# Side chains at the interface of a minibinder and a Pseudomonas protein

The target was a secreted protein from Pseudomonas, or possibly one domain of it.

Target sequence: MKTNKTLLASLAFATLCTSVTAQAGPAVTVTFKNLGSEVAEYKPVTRNEISARLNAKSPINSAVPPGGSDTYSMQSTLSPDTSYASVRYVMGSKICVFSTTFIKLPGAGGAKVPKWNRTANSEGGAVCAATSRATNLSTYAWAAEFTMK

Starting sequence of the 93-residue helical binder: GSEEEDKKFDSMQKFFKDNPEKVEKLRGLLEAGGLDFIAKLIFQDKVQYKVIFRGMSDEEIEEAKKQMAKLVPSDKAEEFSSLFDELIKIVKQ

Folding the sequences together gives this model.
């Protein structure tokens, strides 16, 4: 039970500081590669994709030319135990929807266990692929590569 | 706009609307087990629970469910597991 109100009577400024502590999860560095012959357009549509854009720590190019790439970072602020990226690219009728996630879940012995995942969903004849790897085992920061053709 | 698109892509929002008592039971059990960050993932509009759970294998989900069930009140562990299974079926569809 957390009773910040009893501390407020004697240390009012300290109580306010403790209640606004940031809750950021690890950052993900995303590299998107356009392996196709047309321009790929970054086009968030769903609430997940719009929320991920709002969590971006660096600019995201609206268009990626054939053979080009774009690299950016995302970091959610819900909890230190989770973070994600969710992004969508469109090339004519081709659509790739990519995701990559981090979460710490309860494991055997009571310790929280880190888990990284990624997905790629292909639509309209697109060929979409995703890989990911942890890059900092102390902070759980990670990197993902998304490709589209 | 985007709210309408989320309704088209989020069958879990329909489940929550149609089953408020199951939602409240699951939320309460997660919070009682000290799993409020998972409750935030499932029930907050800004966090994308589908992305996280869809990226997990069936084995990973079963292990996580097993460990979470140990943290909720022991007389409610079976009820928790059943509610969590219902949620995961929707997420994985």
């Amino acid at each position: 039970m957390k009773t910040n109100k009893t501390l407020l009577a004697s240390l009012a400024f300290a109580t306010l500081c403790t209640s606004v502590t940031a809750q950021a999860g690890p950052a993900v560095t995303v590299t998107f590669k356009n392996l196709g012959s047309e321009v790929a357009e970054y086009k968030p549509v769903t609430r997940n994709e719009i929320s991920a854009r709002l969590n971006a720590k660096s600019p995201i190019n609206s268009a990626v030319p054939p053979g080009g790439s774009d690299t950016y970072s995302m970091q959610s602020t819900l909890s230190p135990d989770t973070s994600y990226a969710s992004v969508r690219y469109v090339m004519g009728s081709k659509i790739c929807v990519f995701s990559t996630t981090f979460i710490k879940l309860p494991g055997a012995g009571g310790a929280k266990v880190p888990k990284w995942n990624r997905t790629a969903n292909s639509e309209g004849g697109a060929v979409c692929a995703a890989t990911s790897r942890a890059t900092n085992l102390s902070t759980y920061a990670w990197a993902a590569e998304f490709t589209m053709k | 706009g985007s709210e309408e698109e989320d309704k088209k892509f989020d069958s879990m929002q329909k489940f929550f609307k149609d089953n408020p008592e199951k939602v409240e039971k699951l939320r309460g059990l997660l919070e009682a087990g000290g799993l409020d960050f998972i409750a935030k993932l499932i029930f907050q509009d800004k966090v994308q629970y589908k992305v996280i759970f869809r990226g997990m294998s069936d084995e990973e989900i079963e292990e996580a469910k097993k460990q979470m069930a140990k943290l909720v009140p022991s007389d409610k562990a079976e009820e928790f597991s059943s509610l969590f299974d219902e949620l995961i079926k929707i997420v994985k569809q």

The site spanned target strands bearing Thr82 to Tyr84, Ser99 to Ala108 and Lys115 to Thr119, along with a loop around Leu78 and a helix bearing Arg47 and Asn48. All structures and outcomes here were computed predictions, with nothing measured at the bench.

Each step made one or more substitutions in the reference, the best binder so far, and only a variant that came out ahead replaced it.

## The strand surface and its borders

G55N, in binder helix 4, came out far ahead in the prediction and became the reference. Glycine had offered only a backbone hydrogen bond to target Asn117. Asparagine kept it, hydrogen-bonded to target Ser99 and Thr119, and rested against Thr101. A compact amide probably suited this hydroxyl-rich surface.

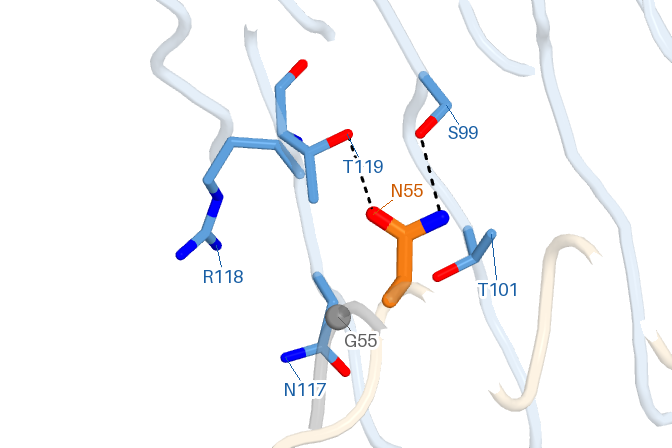
G55N is shown near target Ser99, Thr101, Asn117 and Thr119, with the old side chain gray, the new one orange and target residues blue. The close-ups each come from a single predicted structure, whose polar contacts are dashed; the text counts only contacts that most of the models share.

D10E/Q48Y fell far behind. In binder helix 1, position 10 lost its salt bridge to target Arg47. In helix 4, tyrosine lay against target Leu78, giving up glutamine's hydrogen bonds to Ser76 and Thr82 and its contact with Tyr84. Either substitution could have been responsible.

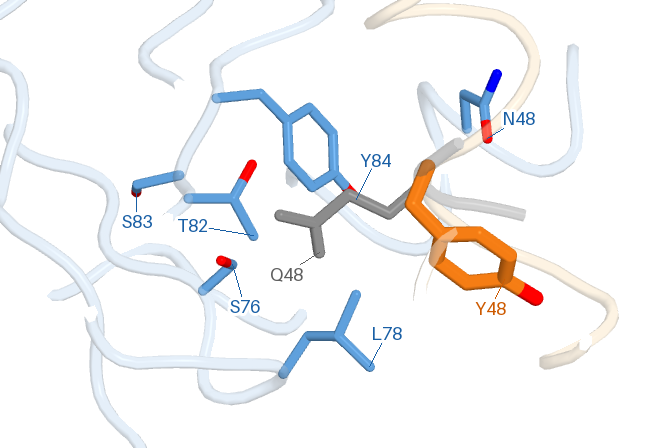
Q48Y is shown with target Ser76, Leu78, Thr82 and Tyr84.

The prediction put M56L ahead, and it was carried forward. From the loop after binder helix 4, methionine had touched target Leu105, whereas leucine also reached Ile103. The shorter, branched side chain may have fitted these aliphatic neighbours better.

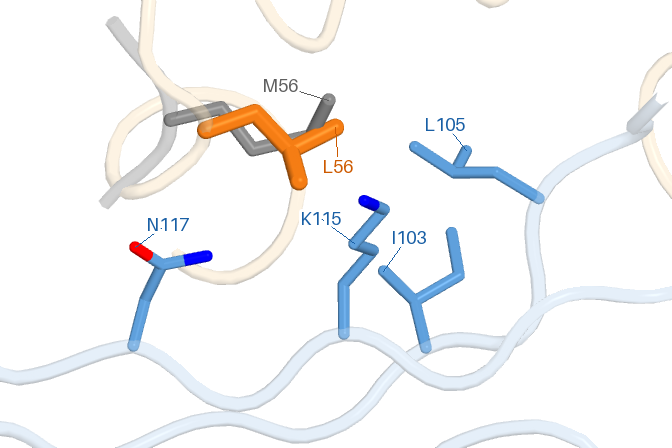
M56L is shown beside target Ile103 and Leu105.

E5D/L41G came out far behind. Shortening binder residue 5 removed a contact with target Thr46, though also a close approach to the like-charged Glu49. In helix 3, Leu41 had leaned on target Ile103, while glycine only grazed Leu78. Lost packing and glycine's weak helix propensity were plausible causes, but neither substitution was tested alone.

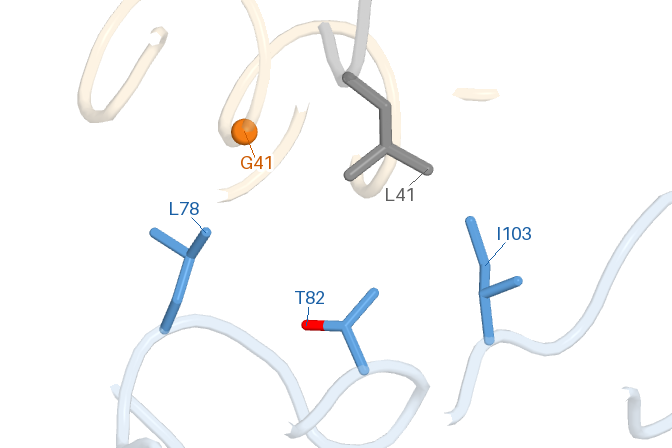
L41G is shown with target Leu78, Thr82 and Ile103.

## Around target Leu78 and the neighbouring strands

Q44G finished level with the reference. This glutamine in binder helix 3 had no lasting target contact, and glycine merely brushed target Leu78, so there was apparently little to lose.

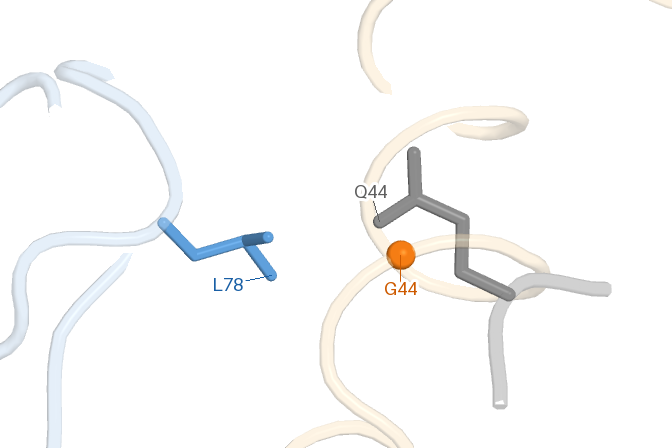
Q44G is shown near target Leu78.

Q48E/Q67G ended up behind in the prediction. Binder Glu48 preserved glutamine's contacts with target Ser51, Leu78 and Tyr84, but brought a charge to an uncharged patch. In helix 5, Gly67 surrendered most of the packing against target Pro106 to Ala108. Either cost might have outweighed a new salt bridge from binder Glu63 to target Lys115.

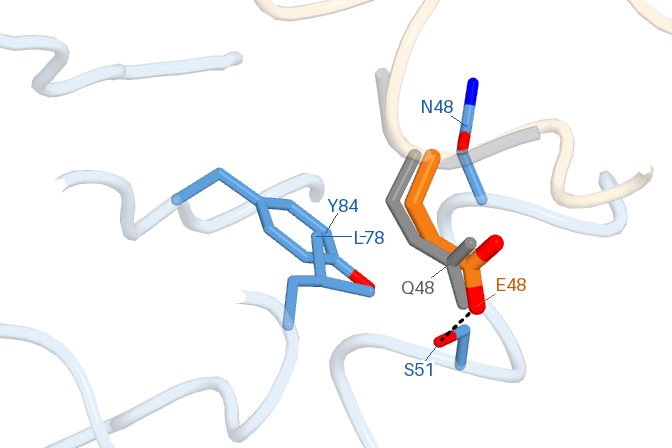
Q48E is shown among target Asn48, Ser51, Leu78 and Tyr84.

With N55I, the design dropped far behind. Isoleucine covered target Ser99, Thr101, Asn117 and Thr119, but could not replace asparagine's hydrogen bonds, which in this reference went to Ser99 and Thr101. Covering polar groups without offering them partners was probably unfavourable.

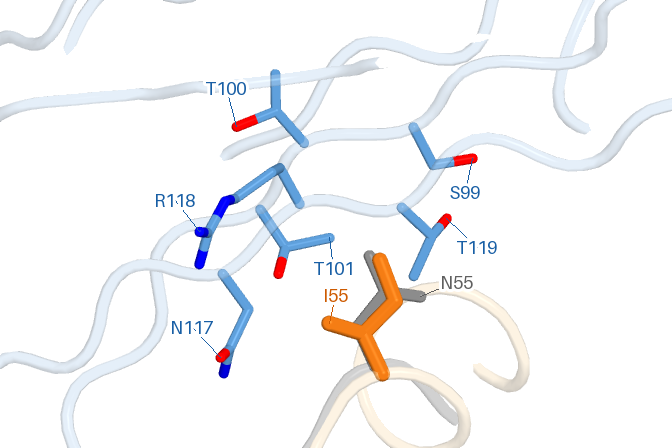
N55I is shown against target Ser99, Thr101, Asn117 and Thr119.

I38T/E60N also came out behind. Threonine in binder helix 3 retained little of isoleucine's contact with target Pro106. In helix 5, Asn60 touched target Leu105 and Lys115 but lacked glutamate's hydrogen bond to Asn117. The nonpolar and polar losses could not be separated.

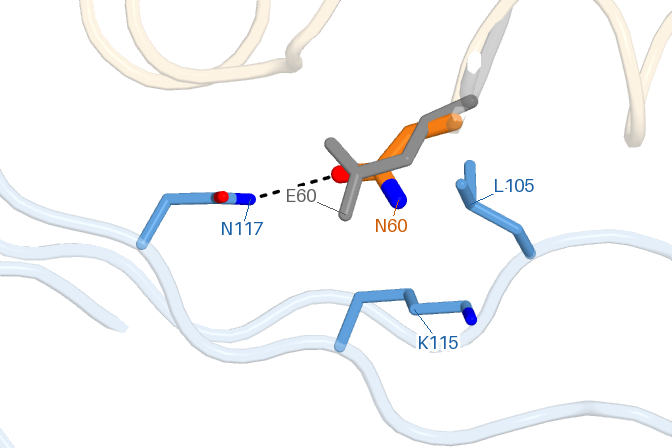
E60N is shown with target Leu105, Lys115 and Asn117.

## Target Asp81, Asn48 and the adjoining strands

The prediction placed F37S/Q48M level with the reference. Binder residue 37, in helix 3, exchanged packing against target Pro106 and Lys112 for a hydrogen bond to Asp81. Binder Met48 lost the hydrogen bond to target Ser51 but spread onto Ser76, Thr82 and Ser83. The substitutions may have been neutral or may have cancelled out.

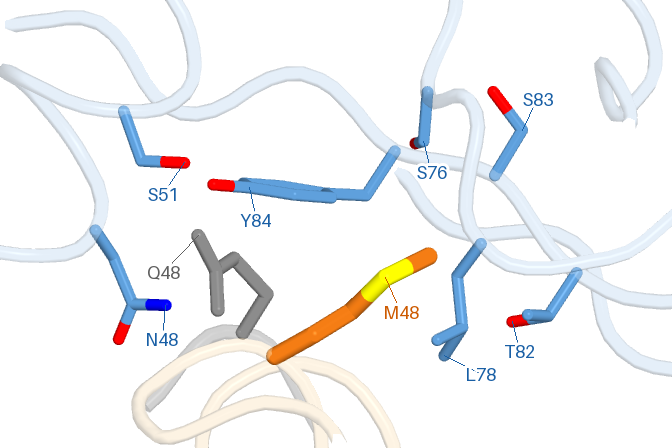
Q48M is shown with target Ser51, Ser76, Thr82, Ser83 and Tyr84.

F37S/K50F came out ahead, and both substitutions entered the reference. Binder Ser37 again traded phenylalanine's contacts for a hydrogen bond to target Asp81. In helix 4, Phe50 settled against target Asn48, where lysine had made no stable contact. The preceding step hinted that Phe50 helped, but its different residue at binder position 48 left the credit unresolved.

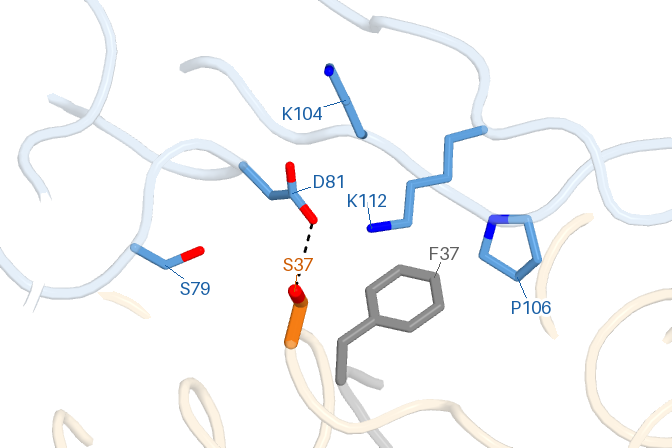
F37S is shown near target Asp81, Pro106 and Lys112.

L56T left the prediction essentially unchanged. Threonine only skimmed target Ile103 and Leu105, where leucine had packed, and binder Asn55 lost its hydrogen bonds to target Ser99 and Thr101. The contacts did not explain this tolerance, which cautioned against treating any of them as indispensable.

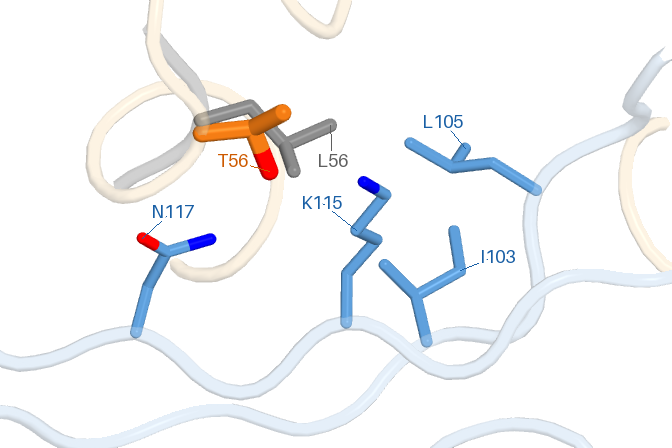
L56T is shown beside target Ile103, Leu105 and Asn117.

S37R came out even. Arginine replaced serine's hydrogen bond to target Asp81 with a salt bridge and touched Pro80. It also approached target Lys112, whose positive charge may have offset the attraction.

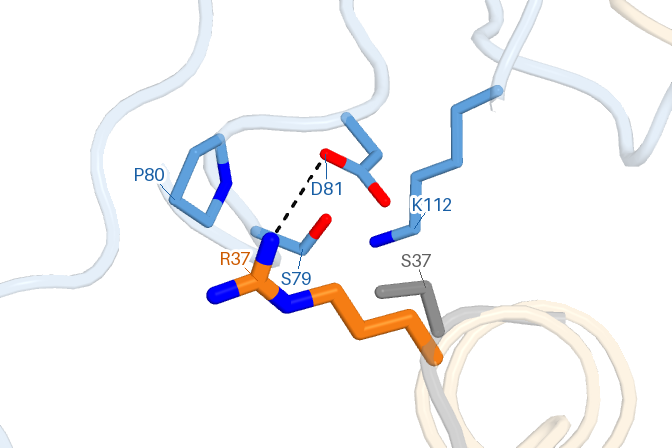
S37R is shown with target Pro80, Asp81 and Lys112.

## Where binder helices 4 and 5 met the target

Q67E ran level with the reference. Glutamate lay against target Pro106 and Gly107 as glutamine had, suggesting that shape mattered more than charge here.

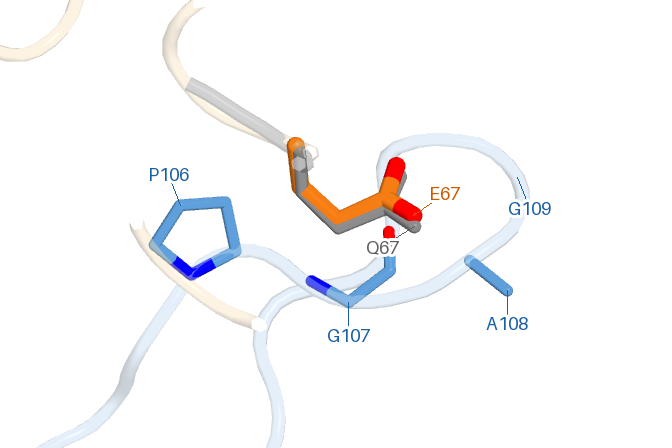
Q67E is shown alongside target Pro106 and Gly107.

S2W/V51T moved the design neither ahead nor behind. Tryptophan in binder helix 1 touched target Val45, just as serine had. In helix 4, threonine kept valine's contact with target Tyr84 and hydrogen-bonded to Asn48, while binder Phe50 lost its contact there. Threonine's similar shape probably eased the exchange.

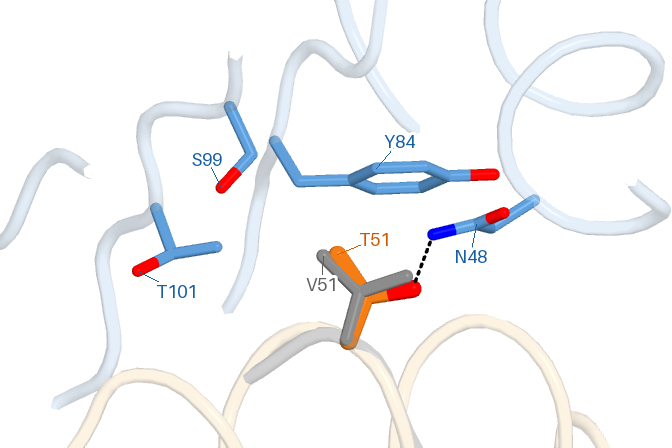
V51T is shown with target Asn48 and Tyr84.

For A64T, the prediction was again a tie. Both side chains reached target Leu105 from binder helix 5, so the larger threonine seemed to fit without finding a new partner.

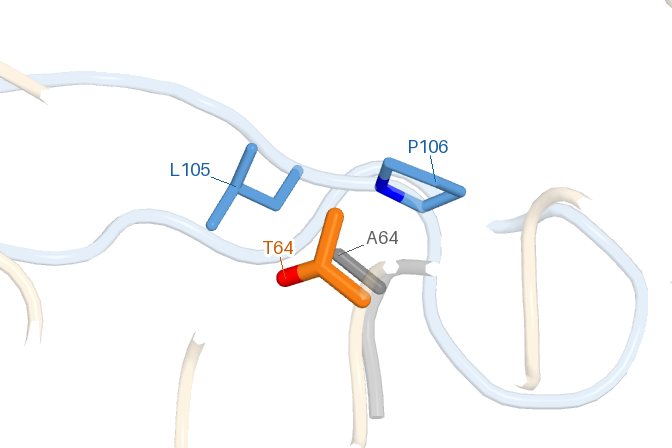
A64T is shown near target Leu105 and Pro106.

N55Y came out behind. Tyrosine rested on target Ser99 and Thr119 without reproducing asparagine's hydrogen bonds to Ser99 and Thr101. Its bulky ring probably held the hydroxyl too far out to stand in for the amide.

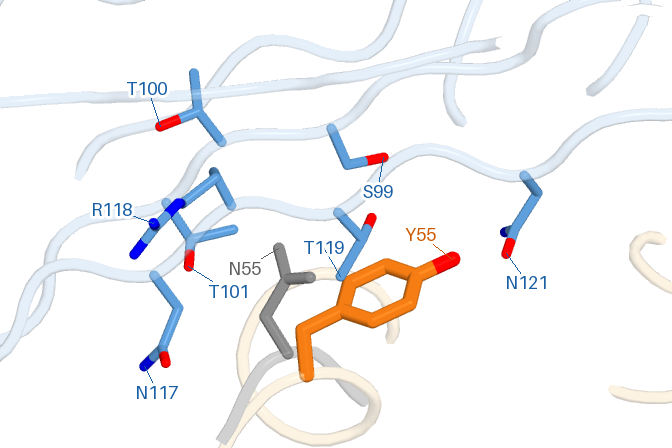
N55Y is shown against target Ser99, Thr101 and Thr119.

## Binder helix 3 and the preceding loop

Q44S finished level. Glutamine had only grazed target Leu78, and serine made no persistent contact. As with glycine earlier, the result suggested that this binder position contributed little.

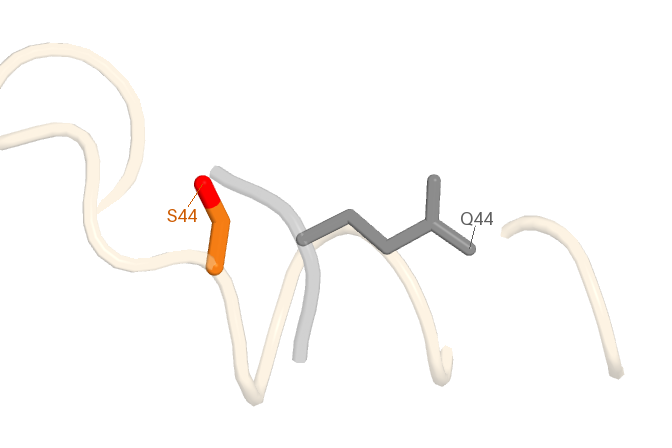
Q44S is shown with the old binder laid onto the new pose and no target residue near enough to draw.

L35A also kept pace with the reference in the prediction. Alanine in this binder loop still reached target Pro106, so leucine's extra bulk appeared unnecessary.

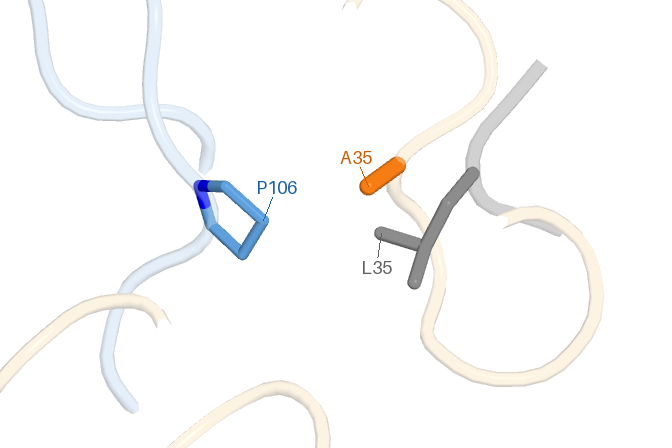
L35A is shown beside target Pro106.

## The whole interface

The best design carried F37S/K50F/G55N/M56L. It came out far ahead of the start, with a confidently predicted interface.

Final sequence: GSEEEDKKFDSMQKFFKDNPEKVEKLRGLLEAGGLDSIAKLIFQDKVQYFVIFRNLSDEEIEEAKKQMAKLVPSDKAEEFSSLFDELIKIVKQ

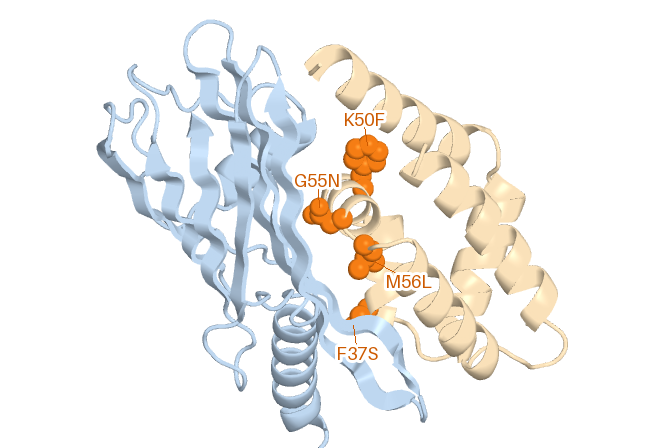
The final complex is shown with the target pale blue, the binder pale orange and side chains that differ from the start as orange spheres.

The predictions most clearly favoured a compact polar side chain at binder position 55, facing target Ser99 and Thr101, where asparagine outdid glycine, isoleucine and tyrosine. At binder position 56, beside target Ile103 and Leu105, they preferred leucine to methionine, and threonine served about as well as leucine. Binder Ser37 near target Asp81 and binder Phe50 against target Asn48 were favoured as a pair.

Paired substitutions gave less certain support for keeping the binder's nonpolar Ile38 and Leu41, its acidic Glu5, Asp10 and Glu60, and a flexible, uncharged side chain at position 48 against target Tyr84. Binder positions 2, 35, 44, 51 and 64 tolerated the substitutions tried.

The predictions argued against nonpolar or bulky residues at binder position 55 and, more tentatively, against tyrosine or glutamate at 48 and glycine at the packing positions 41 and 67.